Scientist: The target is the transcription elongation factor GreA from Eubacteriales, possibly just one domain of it: MAEVYLTKEAYKELEDKLANLKSVGRVEIAKKIQFARSFGDISENSEYDAAREEEAILEQEITQIEETLRNAQIISKSATDTSKVGVGANVELYDIDFDEKMTLKIMGSIESDPTTGKISNESPLGKALIGKSKGEEVDVTTPAGIQRYKILSIKY

The starting design is a 67-residue minibinder: MSLEEQIAAVRRAEKEAKEEMAEKLRAAKGGKDQKRVINEGNDLLVYLWLKLMRLIMMLRRQKRAAQ

This is the structural model for those sequences.
Amino acid sequence: MAEVYLTKEAYKELEDKLANLKSVGRVEIAKKIQFARSFGDISENSEYDAAREEEAILEQEITQIEETLRNAQIISKSATDTSKVGVGANVELYDIDFDEKMTLKIMGSIESDPTTGKISNESPLGKALIGKSKGEEVDVTTPAGIQRYKILSIKY
Amino acid sequence: MSLEEQIAAVRRAEKEAKEEMAEKLRAAKGGKDQKRVINEGNDLLVYLWLKLMRLIMMLRRQKRAAQ
Repeated sequence: MAEVYLTKEAYKELEDKLANLKSVGRVEIAKKIQFARSFGDISENSEYDAAREEEAILEQEITQIEETLRNAQIISKSATDTSKVGVGANVELYDIDFDEKMTLKIMGSIESDPTTGKISNESPLGKALIGKSKGEEVDVTTPAGIQRYKILSIKY
Repeated sequence: MSLEEQIAAVRRAEKEAKEEMAEKLRAAKGGKDQKRVINEGNDLLVYLWLKLMRLIMMLRRQKRAAQ
């Protein structure tokens, strides 16, 4: 069984998300199903079917998060764990060809939002960074070409 | 096009990409299809974010040079 590596903060965020889905999310879906059933004619059955599909998606997400938490190993914040990029790392990058610095945070796909600098470990940039150490260079292929970065610092 | 206009265009593209991803997620059939939609959307969003970071820094350099 594949192990999932999470920081303490990421584990807590998933726990909080799971609790919200099980409470607020399930209640909201149940209300949608109940409301859809209150119509009574065939033309409203498509809304019922859509609500049931949303319920199935919600329950799949709950199951996936539960599996992730069950298989999770928490990455210690010891000094020795800061030597390589992993999930939860705050990474400072030097954009070599552009001569500028930037920062980002590596996260799992569920919690990622690239528009705020929260980069999935499964994205092209995230994959290139995982396992790398300070001073290493990475290449990221984009539609505009290859962009080169150097890792300046790694903080958990 | 000015740097401000380019930045605004990238931000519009980010909004459109997020909206398209949300729409595709609502239409997705099963968890495998959902993961594919998320990964493809995130690949695009990462590219736009990297482009935006360069544009913002170019604008900052332009303003500093004008002082």

Where do they meet?

Colleague: Mostly along the binder's second helix, which lies across the target's Pro114, Ile119, Leu125 and Met102 and reaches Phe98 and its acidic neighbors. The first helix touches the target's loop at Asp113 and Thr115. Every structure and binding effect we discuss is computed, not measured. Each round is compared with the best design so far, the template.

Scientist: What happens with lysine 18 to arginine, in the first helix?

Colleague: It is predicted to be damaging, so lysine stays. Both side chains make a salt bridge with the target's Asp113 and a hydrogen bond to Thr115, but only lysine also packs against Thr115. Keeping the charge is apparently not enough.

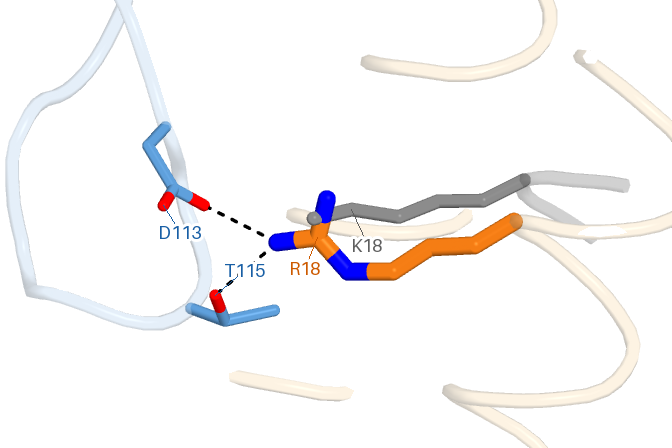
Lysine 18 to arginine beside Asp113 and Thr115, with the old side chain gray, the new one orange and target residues blue. In every panel, a dashed line is a polar contact in that particular model; the description keeps to bonds found in a majority of the models.

Scientist: And glutamate 14 to methionine, glycine 31 to glutamate, tyrosine 47 to proline and arginine 54 to methionine together?

Colleague: That set is far inferior by the score and is dropped. No reliable pose emerges. In the template, Glu14 rests on the target's Thr115, Tyr47 covers Thr142 and Pro143, and Arg54 pairs with Asp95, while loop residue Gly31 has no lasting contact. Methionine cannot make that salt bridge and proline may distort the helix, but the blame cannot be divided.

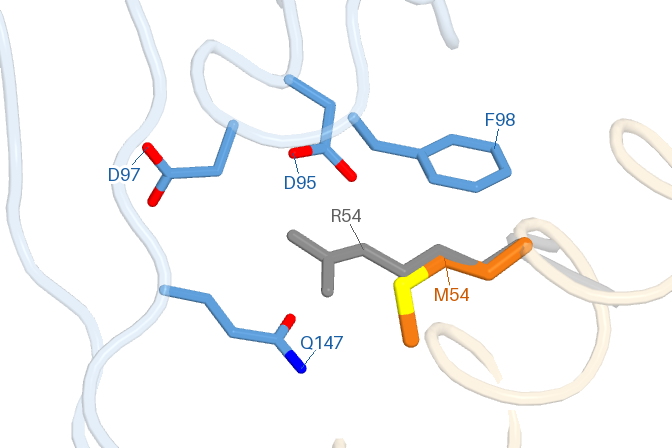
Arginine 54 to methionine, overlaid on the earlier pose, near the target's Asp95, Phe98 and Gln147.

Scientist: What about valine 46 to threonine, in the second helix?

Colleague: This swap is predicted to be advantageous and enters the template. Threonine has valine's branched shape and still packs against the target's Ile119 and Leu125, though no longer Pro114. Meanwhile the binder's Ile38 meets the target's Ser109, and Asn42 gains a hydrogen bond to that serine's backbone. The benefit may come from the helix settling differently.

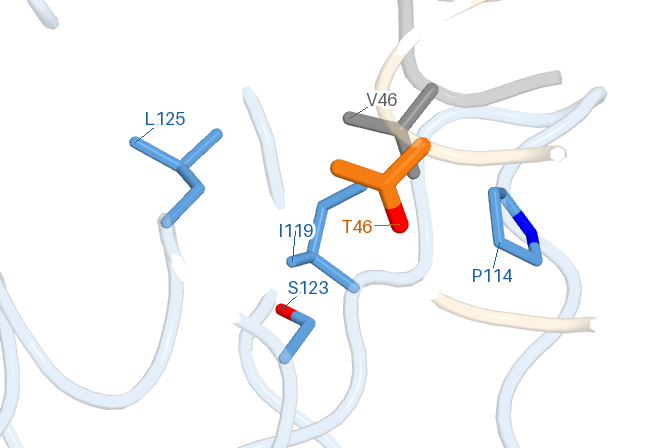
Valine 46 to threonine among the target's Pro114, Ile119 and Leu125.

Scientist: A turn earlier, how does aspartate 43 to isoleucine fare?

Colleague: It is predicted to be tolerated, with no gain, so aspartate remains. Either residue lies against the target's Pro124. The binder's Tyr47 gains contacts with Pro124 and the backbone of Thr141, but its Lys35 and Asn39 lose their bonds to the target's Glu122. Those changes may cancel.

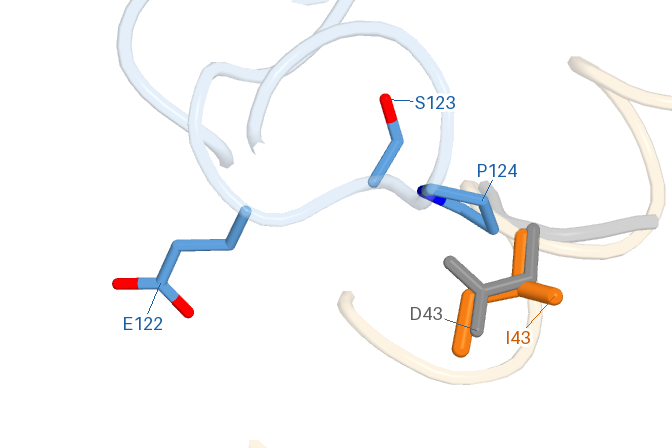
Aspartate 43 to isoleucine near the target's Glu122, Ser123 and Pro124.

Scientist: And leucine 50 to phenylalanine?

Colleague: It is predicted to be severely damaging, and leucine is kept. Leu50 nestles against the target's Met102 and Leu125, whereas with phenylalanine the complex has no dependable arrangement. The ring is hydrophobic too, but probably too bulky or rigid for that space.

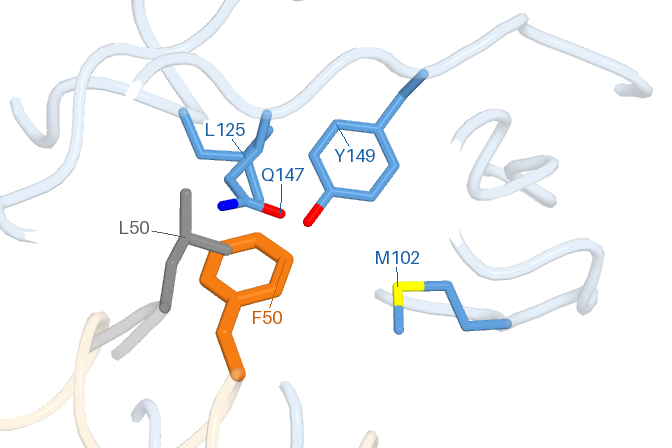
Leucine 50 to phenylalanine beside the target's Met102, Leu125 and Tyr149.

Scientist: What does asparagine 39 to phenylalanine do?

Colleague: By the score it is much inferior, and the template stands. Asn39, in the second helix, hydrogen-bonds to the target's Ser109 and Glu122. Phenylalanine can only lean on Glu122, and the salt bridge from the binder's Lys35 to that glutamate also disappears. This patch seems to need polar partners.

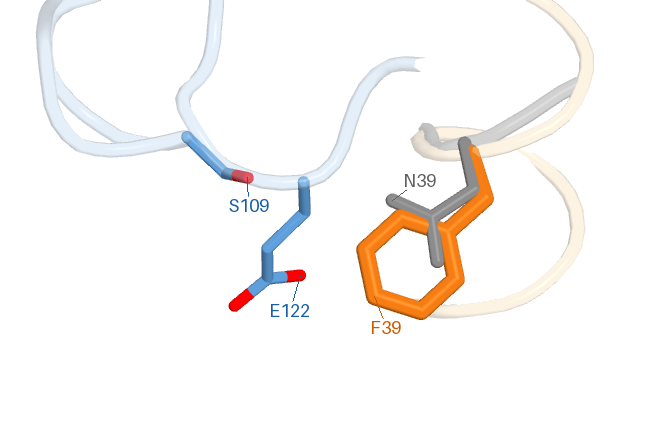
Asparagine 39 to phenylalanine near the target's Ser109 and Glu122, with the old binder overlaid on the new pose.

Scientist: Take alanine 28 to tyrosine, isoleucine 38 to leucine, asparagine 42 to arginine and aspartate 43 to glutamate.

Colleague: The combination is predicted to be very damaging and is discarded. The binder shifts. Arg42 trades asparagine's hydrogen bonds to the target's Ser109 and Ser112 for bonds to Gln64 and Glu122, but lands near the like charge of Lys127. Leu38 moves from the target's Ser109 to Gln60, Glu43 stays on Pro124, and Tyr28 finds no stable partner. The binder's Glu14 and Lys18 also lose their hold on the Asp113 and Thr115 loop. New contacts do not seem to compensate, though no single swap is isolated.

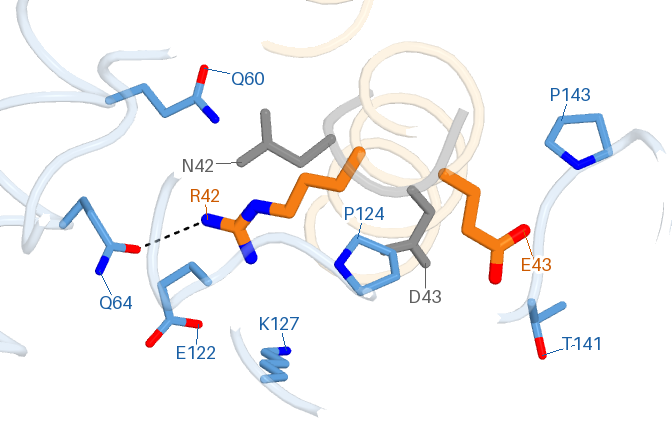
Asparagine 42 to arginine and aspartate 43 to glutamate, with the target's Gln64, Glu122, Pro124 and Lys127.

Scientist: What of glutamine 34 to serine, leucine 44 to threonine, methionine 53 to glutamine and lysine 63 to arginine?

Colleague: Together they are superior by the score, and all four join the template. All lie in the second helix. Gln53 packs against the target's Met102, where methionine had no lasting contact. Position 34 goes from grazing the target's Gln60 and Gln64 to grazing Ala56, while 44 and 63 remain uninvolved. The Met102 contact is a plausible contributor, but the credit belongs to the group.

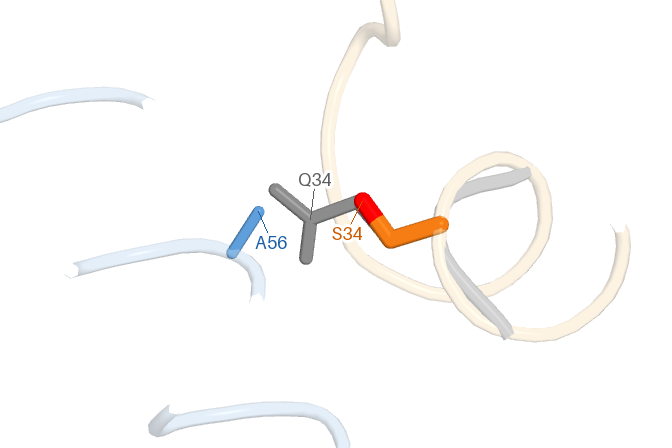
Glutamine 34 to serine near the target's Ala56, with the old binder overlaid on the new pose.

Scientist: Further along that helix, methionine 57 to proline?

Colleague: That is predicted to be advantageous, so the template takes it. Proline packs against the target's Phe98 and Glu100, just as methionine does. The contacts do not explain the gain, and since proline usually strains a helix, I would not generalize from it.

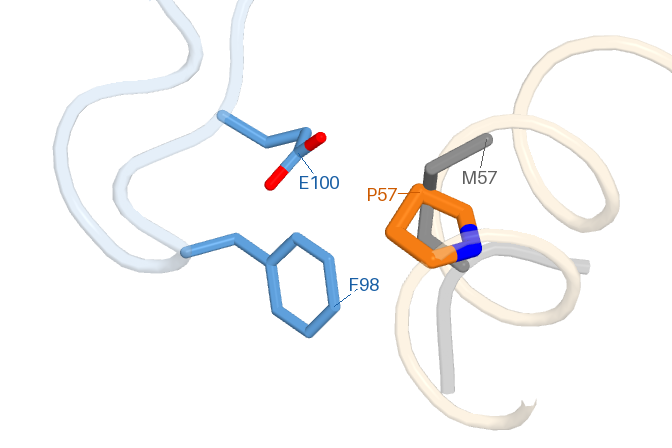
Methionine 57 to proline against the target's Phe98 and Glu100.

Scientist: How about lysine 29 to aspartate, in the binder's loop?

Colleague: The charge reversal is predicted to be tolerated but brings no improvement, so it is not adopted. Neither side chain holds a contact with the target, which probably explains the indifference.

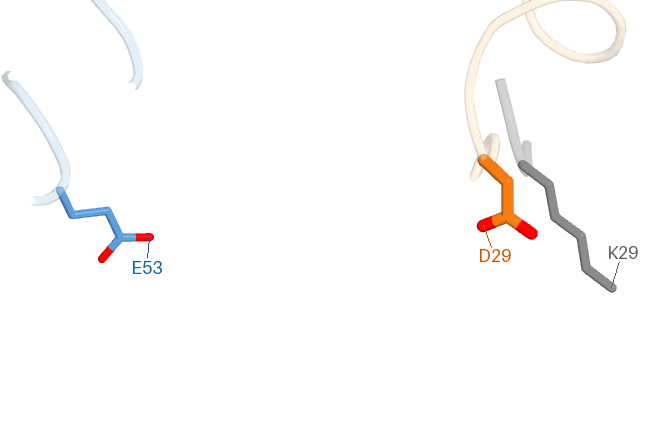
Lysine 29 to aspartate, with the target's Glu53.

Scientist: And arginine 26 to lysine, in the first helix?

Colleague: The score is about level, and arginine stays. It only brushes the target's Asp49 and Glu53, and lysine makes no consistent contact, so there seems little to lose.

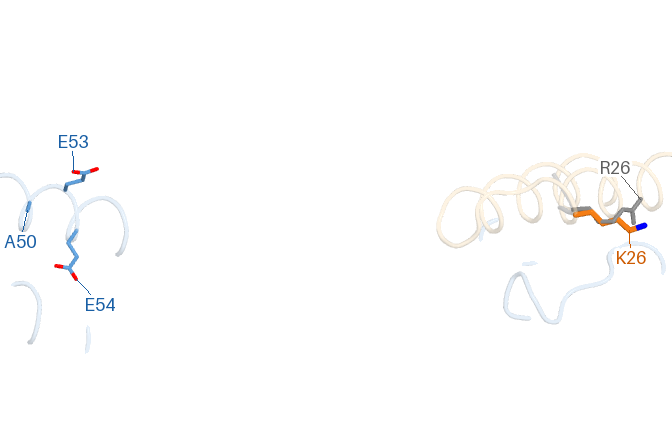
Arginine 26 to lysine near the target's Ala50, Glu53 and Glu54.

Scientist: Suppose we combine alanine 28 to glycine, aspartate 43 to alanine, tyrosine 47 to lysine and leucine 50 to asparagine.

Colleague: The result is far inferior by the score and is set aside. The binder has no trustworthy placement. Ala28 has no regular partner, but the other swaps replace side chains that cover the target's Pro124, Thr142, Pro143, Met102 and Leu125. Charged or polar groups probably suit the nonpolar surfaces opposite 47 and 50 poorly, although the effects are inseparable here.

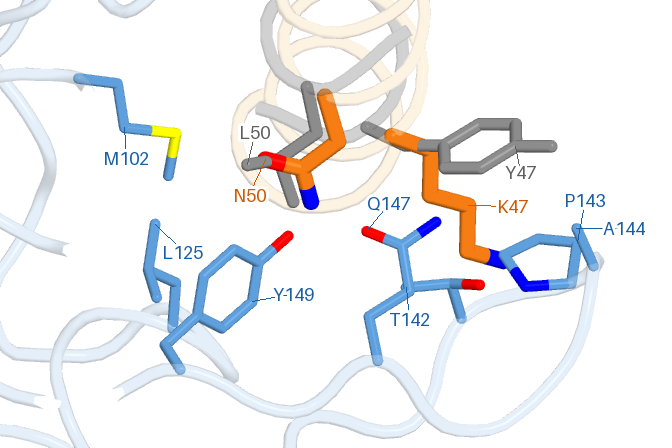
Leucine 50 to asparagine and tyrosine 47 to lysine, overlaid on the earlier pose, near the target's Met102, Leu125, Thr142 and Pro143.

Scientist: What does tyrosine 47 to proline do alone?

Colleague: It is predicted to be damaging, so tyrosine remains. Proline keeps the target's Pro143 but loses Thr142. The binder's Asn42 picks up the target's Pro114 but drops its bond to Ser109, while Thr46 leaves Ile119 and Pro57 leaves Phe98. Such scattered losses suggest a disturbed helix as well as a missing ring.

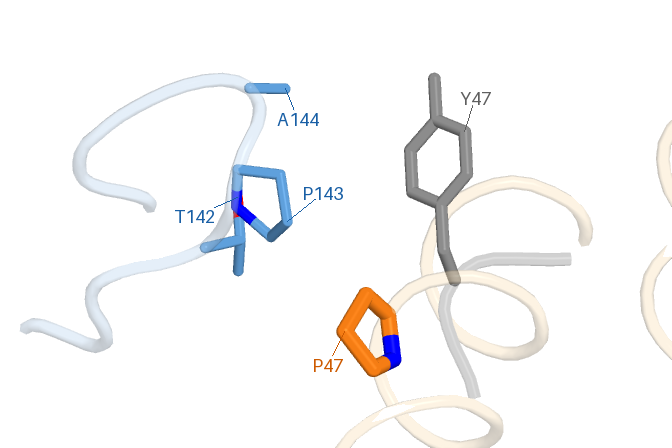
Tyrosine 47 to proline beside the target's Thr142, Pro143 and Ala144.

Scientist: And arginine 26 to phenylalanine?

Colleague: It is predicted to be tolerated, without displacing the template. Arginine's faint contact with the target's Asp49 and Glu53 goes, and the ring finds no replacement. As with lysine, this position appears to contribute little.

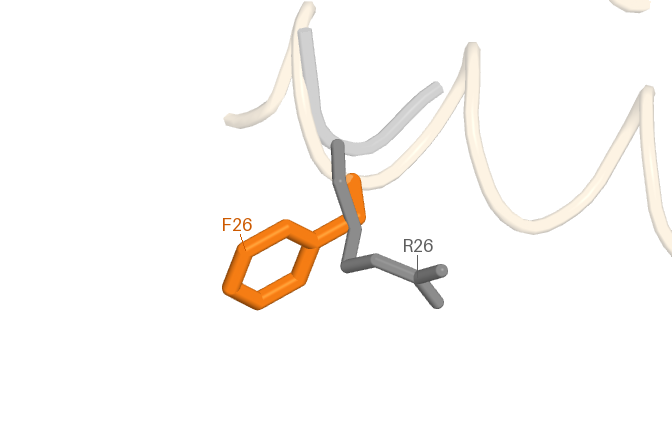
Arginine 26 to phenylalanine, with the old binder overlaid on the new pose and no target residue close enough to draw.

Scientist: Consider asparagine 42 to aspartate, aspartate 43 to asparagine, leucine 50 to valine and methionine 58 to alanine.

Colleague: These are predicted to be highly damaging together, and none is kept. Asp42 retains the hydrogen bond to the target's Ser112 and touches Pro114, but loses Ser120 and the bond to Ser109's backbone, perhaps because aspartate lacks asparagine's donor group. Asn43 hardly reaches the target's Pro124, the shorter Val50 leaves Met102 and only skims Leu125, and Ala58 gives up Phe98. The binder's Ile38 and Tyr47 lose their packing too. The interface loosens broadly, with no one swap identifiable as the cause.

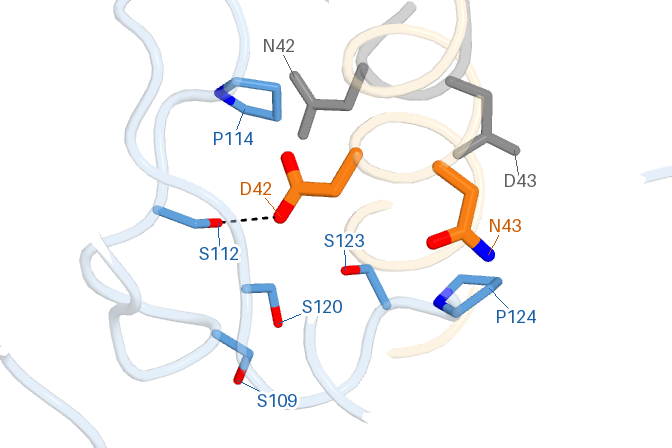
Asparagine 42 to aspartate and aspartate 43 to asparagine near the target's Ser109, Ser112, Pro114 and Pro124.

Scientist: Back in the first helix, glutamate 14 to aspartate?

Colleague: It is inferior by the score, so glutamate stays. The shorter aspartate hydrogen-bonds to the target's Thr115 instead of packing against it, and the binder's Asn42 loses contact with the target's Ser120. As at position 18, packing on Thr115 seems to matter, and a hydrogen bond does not replace it.

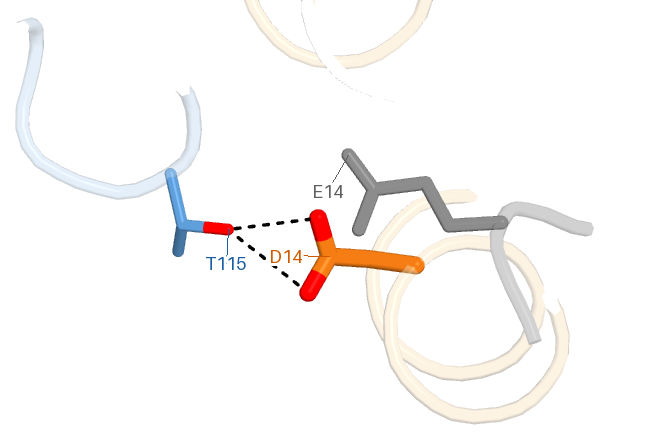
Glutamate 14 to aspartate beside the target's Thr115.

Scientist: And alanine 28 to valine, in the loop?

Colleague: This swap is predicted to be tolerated, no more, and is left out. Alanine has no persistent contact, while valine hydrogen-bonds to the target's Gln60. That bond uses the binder's backbone rather than the new side chain, and brings no evident benefit.

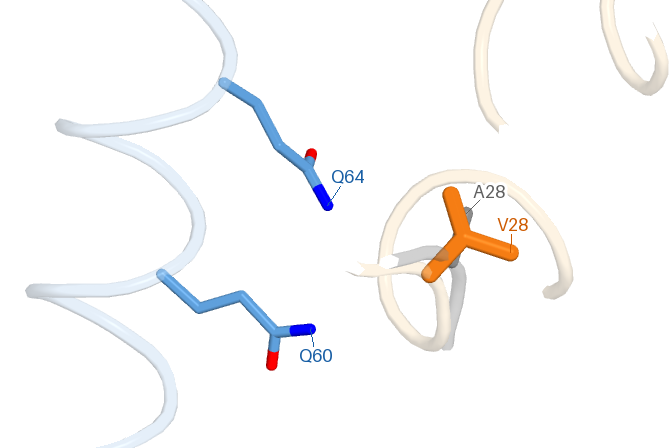
Alanine 28 to valine near the target's Gln60 and Gln64, with the old binder overlaid on the new pose.

Scientist: Which design comes out best?

Colleague: The one carrying Ser34, Thr44, Thr46, Gln53, Pro57 and Arg63. It is far superior to the start by the score, and its interface is predicted with confidence: MSLEEQIAAVRRAEKEAKEEMAEKLRAAKGGKDSKRVINEGNDTLTYLWLKLQRLIPMLRRQRRAAQ

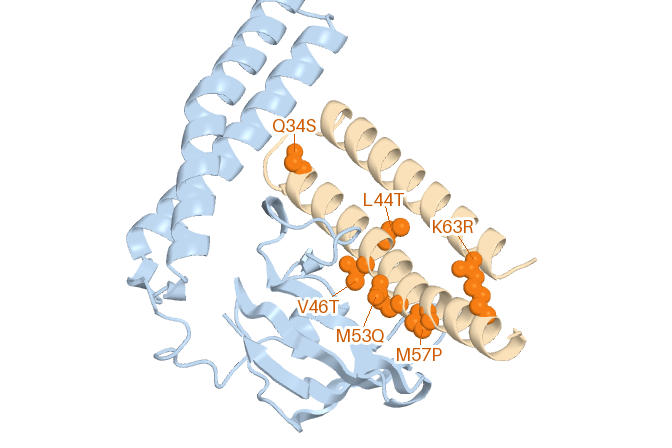
The final complex, with the target pale blue, the binder pale orange and side chains that differ from the start as orange spheres.

Scientist: So what does this target want from a binder?

Colleague: The predictions favor a helix with closely fitted side chains at its center: threonine at 46 against the target's Ile119 and Leu125, leucine at 50 against Met102 and Leu125, and tyrosine at 47 over Thr142 and Pro143. The binder's Trp49 spans the target's Leu104, Pro114 and Ile119, though no round varies it.

On one side, they favor polar partners, with the binder's Lys35 and Asn39 at the target's Glu122 and its Asn42 at Ser109 and Ser112. On the other, the best design has Pro57 and Met58 on the target's Phe98, with Arg54 and Arg61 pairing with Asp95 and Glu100. Of those four, only the proline is tested alone. From the first helix, Glu14 and Lys18 should both pack against the target's Thr115.

The predictions argue against phenylalanine at 39 or 50, proline at 47, and even the conservative aspartate at 14 or arginine at 18. Single swaps at 26, 28 and 29 make little predicted difference.